How can a binder grip a surface where exposed leucines lie beside small polar side chains and several lysines? This site on cob(I)yrinic acid a,c-diamide adenosyltransferase from Acidaminococcaceae poses that problem, since burying hydrophobic groups pays, while burying polar groups costs energy unless they find partners. All structures and binding outcomes here are computed, not measured.

The target sequence is: MKGYGLLQVYTGTGKGKTTAALGVAFRAAGRGAKTLVIQYMKDDPGYGEFMAAKFLPGFELKQVGRDTFVNFQDPDPIDVQMLKDGWALAKGAISSQKYDLIILDEINVALAYELLDVKETVKFLKEHLGHTEVICTGRGAPAELMEIADLITDMENKKHYFFAGIKSRDGIDH

The starting binder, a nanobody, is: EVQLVESGGGLVQAGGSLRLSCVASGITFDDFAFAWYRQPPGNERDWVATIRDDKTRYADSVKGRFTVSRDNAKNTLYLQMNSLEPEDTATYYCWDVDDFIWGQGTLVTVSS

Residues are numbered sequentially along each chain, not by an antibody scheme. Each mutant is made from and compared with the running best, initially the starting nanobody.

Problem: Binder Arg57, in CDR2, lies against target Ser95 and Gln97 and hydrogen-bonds to the His128 backbone. Binder Val97, in CDR3, touches target Ser96. What does R57Q/V97I do?

Solution: The mutant is expected to be a stronger binder and becomes the running best. Gln57 hydrogen-bonds to target His128 and the Ser95 backbone, while Ile97 still touches Ser96. An amide may suit this polar patch, but neither edit can be credited alone.

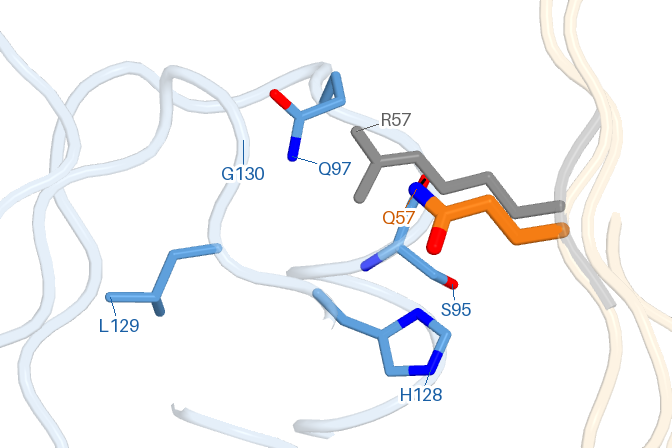
R57Q near target Ser95, Gln97 and His128, with the old side chain gray, the new one orange and target residues blue. The close-ups each come from a single predicted structure, whose polar contacts are dashed; a bond that most other predictions lack is treated as absent in the text.

Problem: With Gln57 bonded to target Ser95 and His128, and Ile97 against target Ser96, how does Q57R/I97Q fare?

Solution: A weaker binder is expected, and it cannot be placed reliably on the target. The starting design accommodates Arg57, so suspicion falls on the polar glutamine at binder position 97, though no contacts confirm this.

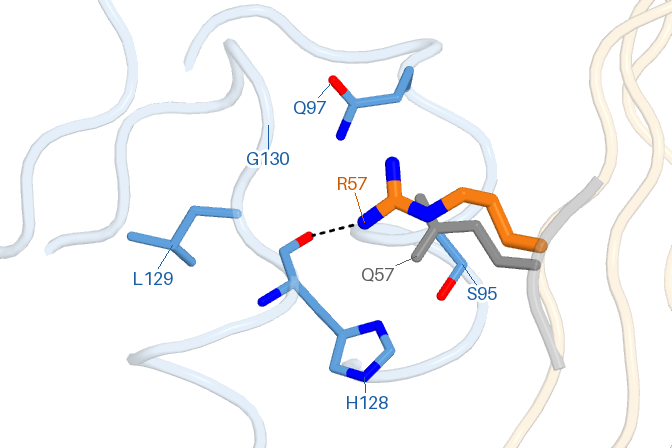
Q57R near target Ser95, Gln97 and His128.

Problem: Binder Phe100, in CDR3, rests on target Leu36. What follows from F100W?

Solution: This is expected to be a stronger binder, and the edit is kept. Trp100 spans target Leu36, Lys62 and Leu89, and binder Tyr37 also reaches Leu89. The larger ring probably covers more hydrophobic surface.

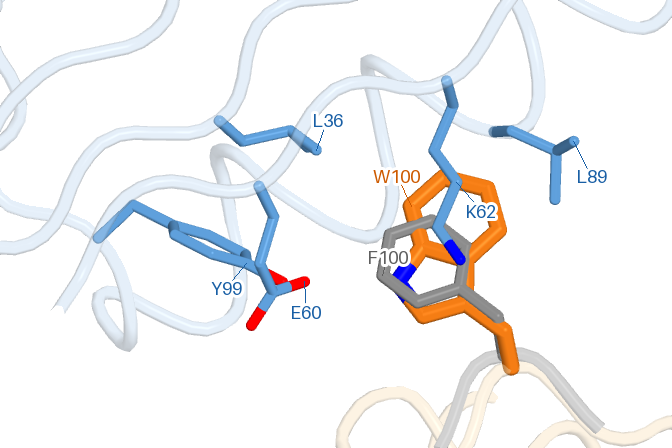
F100W near target Leu36, Lys62 and Leu89.

Problem: Binder Gln57 bonds to target Ser95 and His128, and CDR3 Asp98 forms a salt bridge with target Lys98. What about Q57S/D98N?

Solution: The pair is expected to make a far weaker binder. Ser57 only grazes its former partners, and Asn98 offers Lys98 a neutral hydrogen bond. Lost reach and lost charge may both matter.

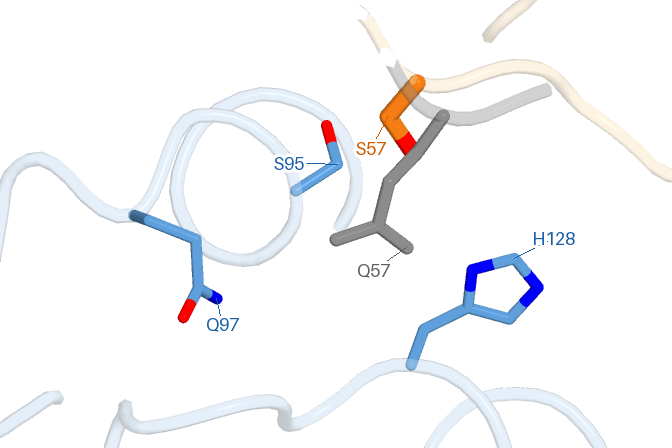
Q57S near target Ser95, Gln97 and His128.

Problem: Binder Trp100 covers target Leu36, Lys62 and Leu89. What happens with W100D?

Solution: The mutant is expected to be a much weaker binder, and its position on the target is uncertain. A small, charged carboxylate presumably cannot replace a broad ring over leucines.

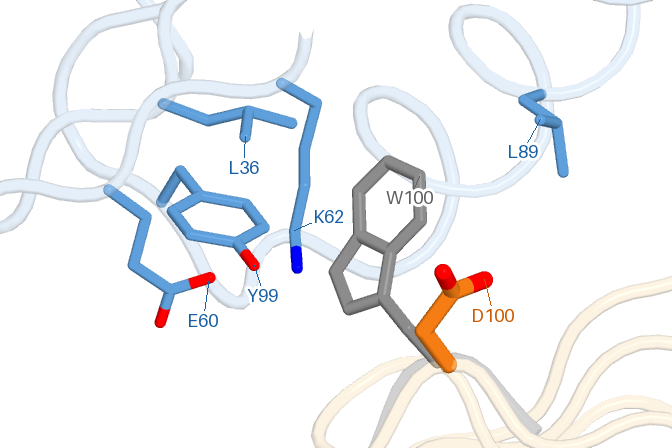
W100D laid onto the earlier design's pose, near target Leu36, Lys62 and Leu89.

Problem: In CDR2, Arg52 lies along target Ser96, Gln97 and Lys98, bonding to the Gln97 backbone, while binder Lys55 has no lasting contact. How does R52N/K55N compare?

Solution: It is expected to be a stronger binder, so both edits carry forward. Asn52 hydrogen-bonds to the target backbone at Ser96, and Asn55 at Ser95 and Ser96. The amides seem to fit this helix end, and removing positive charge near target Lys98 may also help.

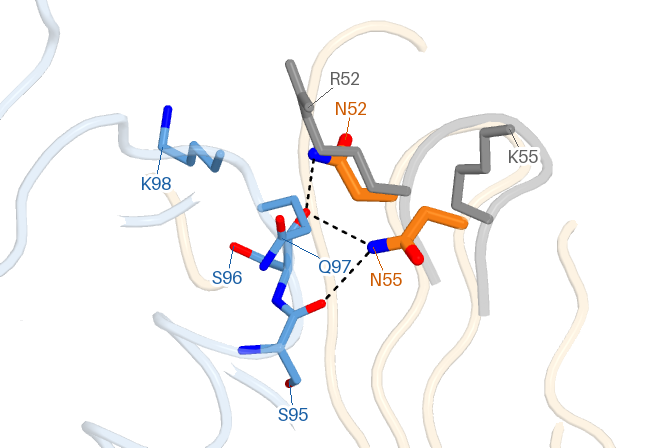
R52N/K55N near target Ser95, Ser96, Gln97 and Lys98.

Problem: Binder Ile97 now only brushes target Gly92, Ser96, Lys98 and Tyr99. What does I97S change?

Solution: The expectation is a weaker binder. Ser97 also makes only glancing contact. Binder Asp31 and Ala33 gain contacts, but Asn55 loses its backbone bonds and Tyr37 leaves target Leu89. Isoleucine may help seat the surrounding interface.

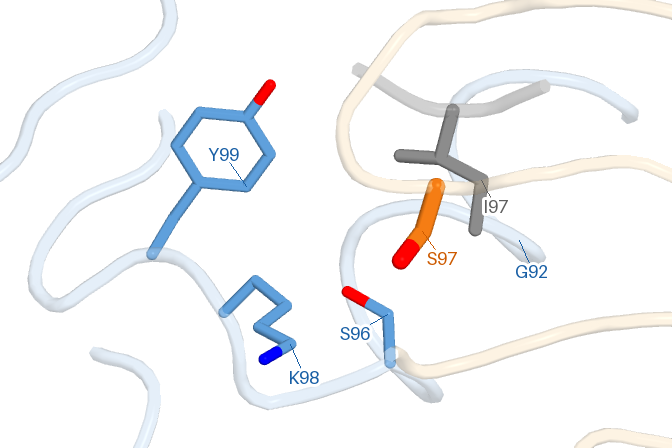
I97S near target Gly92, Ser96, Lys98 and Tyr99.

Problem: Binder Asp98 pairs with target Lys98. What does D98N do alone?

Solution: This mutant is expected to be a weaker binder. Asn98 touches and hydrogen-bonds to the lysine, but the salt bridge is gone. With shape nearly unchanged, charge is the likely cause.

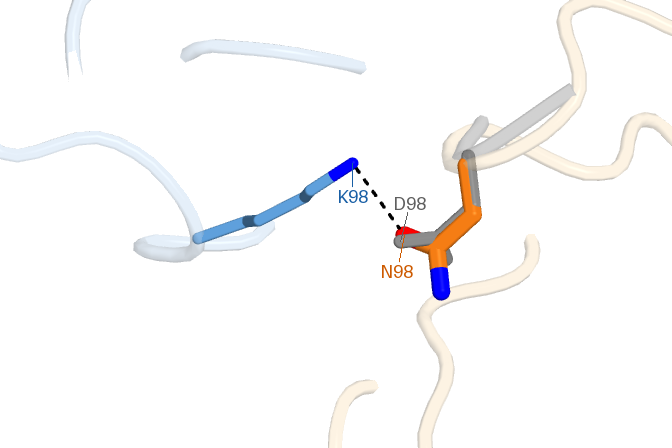
D98N beside target Lys98.

Problem: In the current running best, Trp100 touches target Leu36, Ile38, Lys62 and Leu89. How does W100D fare in this setting?

Solution: Again a far weaker binder is expected. Asp100 forms a salt bridge with target Lys62, but the ring's hydrophobic contacts vanish, and binder Tyr37, Asn52 and Asn55 lose contacts too. An ion pair apparently cannot repay that loss.

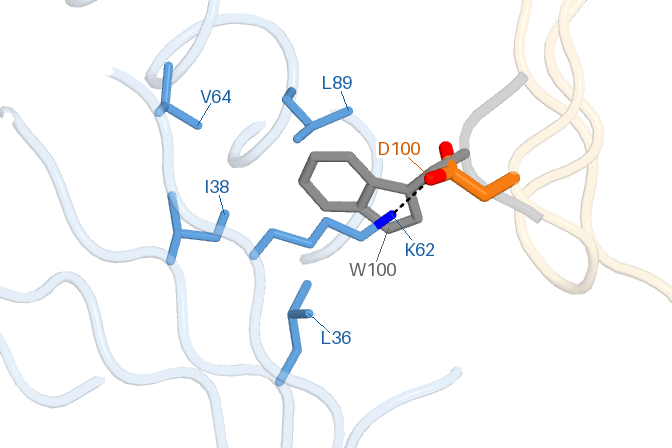
W100D near target Leu36, Ile38, Lys62 and Leu89.

Problem: CDR1 Ala33 skims target Ser96 and Lys98. CDR2 Thr50 sits against target Ser95 and Ser96, hydrogen-bonding to Ser95. What comes of A33F/T50L?

Solution: It is expected to be a much weaker binder, with no dependable model of the complex. Added bulk may crowd the helix, and leucine lacks threonine's hydroxyl, but the effects cannot be separated.

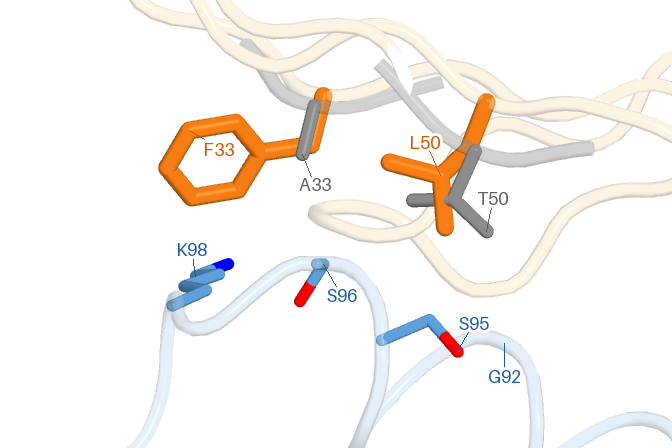
A33F/T50L near target Gly92, Ser95, Ser96 and Lys98.

Problem: Binder Phe32, in CDR1, makes no consistent contact with the target. Does F32N matter?

Solution: A stronger binder is expected, and it becomes the running best. Asn32 just grazes target Lys98, and the backbone of binder Asp31 gains a hydrogen bond to that lysine, while Trp100 loses target Ile38. The benefit may come indirectly, through a shift in the loop.

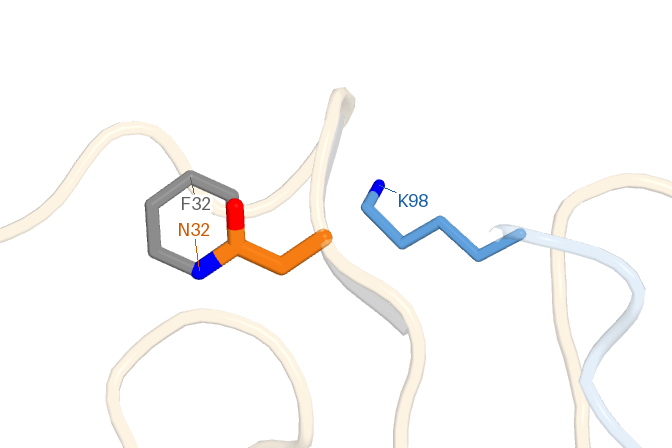
F32N near target Lys98.

Problem: Binder Ile97 lightly touches target Gly92, Ser96 and Tyr99. What is the effect of I97W?

Solution: The mutant is expected to be a far weaker binder. Trp97 presses on target Leu89, Gly92, Ala93 and Ser96, and binder Trp47 gains contacts, yet binder Tyr37, Asn52 and Asn55 all lose some. The ring plausibly makes room by displacing its neighbors.

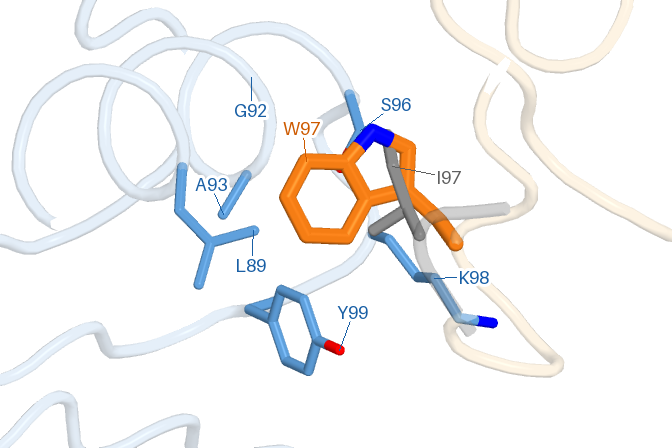
I97W near target Leu89, Gly92, Ala93 and Ser96.

Problem: Binder Asn32 brushes target Lys98, and binder Asn55 bonds to the target backbone at Ser95 and Ser96. How does N32K/N55Y do?

Solution: Together the edits are expected to give a weaker binder. Lys32 stays marginal, Tyr55 trades the backbone bonds for contact with target Gln97, and binder Asn52 no longer nestles against Ser96. Lost bonds, repulsion between lysines, or both could be responsible.

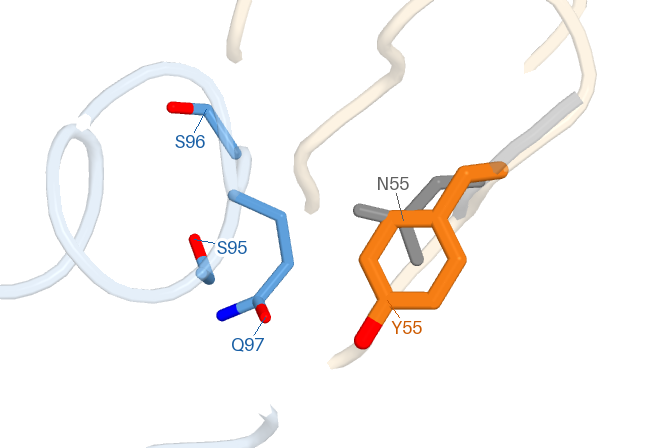
N55Y near target Ser95, Ser96 and Gln97.

Problem: Binder Ala33 scarcely reaches target Ser96 and Lys98, while binder Asn55 holds the nearby target backbone. What does A33L/N55G bring?

Solution: A much weaker binder is expected. Leu33 settles against target Ser96 and Lys98, but Gly55 loses touch, and binder Asp31, Tyr37 and Asn52 give up existing contacts as others appear. Both crowding and the missing amide may contribute.

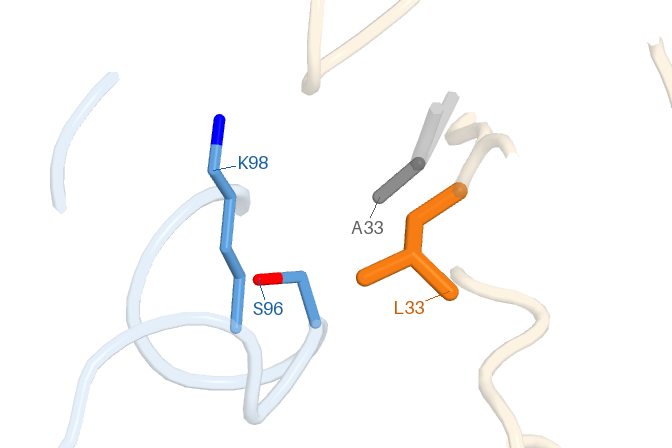
A33L near target Ser96 and Lys98.

Problem: Binder Asn52 touches target Ser96 and hydrogen-bonds to its backbone. What results from N52E?

Solution: This is expected to be a far weaker binder. Glu52 lies against target Lys98 without forming a salt bridge. Despite gains elsewhere, the backbone bonds from binder positions 52 and 55 disappear, and Tyr37 leaves target Leu89. The longer, charged side chain probably disrupts the CDR2 network.

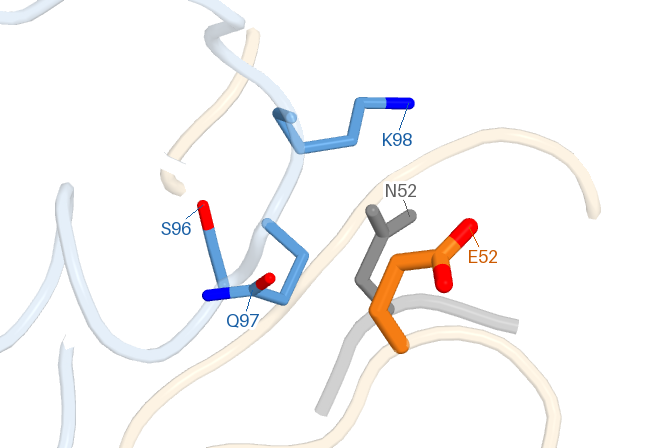
N52E near target Ser96, Gln97 and Lys98.

The overall best carries F32N/R52N/K55N/R57Q/V97I/F100W. It is expected to be a far stronger binder than the start, and its interface is predicted with confidence.

Its sequence is: EVQLVESGGGLVQAGGSLRLSCVASGITFDDNAFAWYRQPPGNERDWVATINDDNTQYADSVKGRFTVSRDNAKNTLYLQMNSLEPEDTATYYCWDIDDWIWGQGTLVTVSS

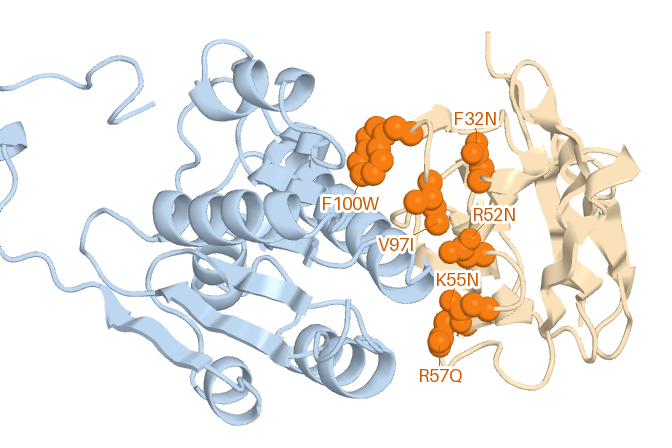
The final complex, with the target pale blue, the binder pale orange and changed side chains as orange spheres.

The predictions favor aromatic cover for the target's hydrophobic patch: binder Trp100 over Leu36 and Leu89, with binder Tyr37, Trp95 and Trp102 also on Leu89. Around target Ser95 and Ser96, they favor neutral hydrogen-bonding side chains, namely binder Thr50, Asn52, Asn55 and Gln57. Target Lys98 is best served by an acid at binder position 98, with asparagine preferred to phenylalanine nearby at 32. Binder position 97 suits a medium hydrophobic side chain. Framework Trp47 and the salt bridges from binder Asp46 and Asp60 to target Lys91 and Lys123 also take part, though no edit tests them.

The predictions disfavor aspartate at binder position 100, glutamate at 52, a neutral amide at 98, polar or very large side chains at 97, and possibly bulk at 33 and 50. New contacts tend not to pay when they cost the CDR2 hydrogen bonds to the target backbone.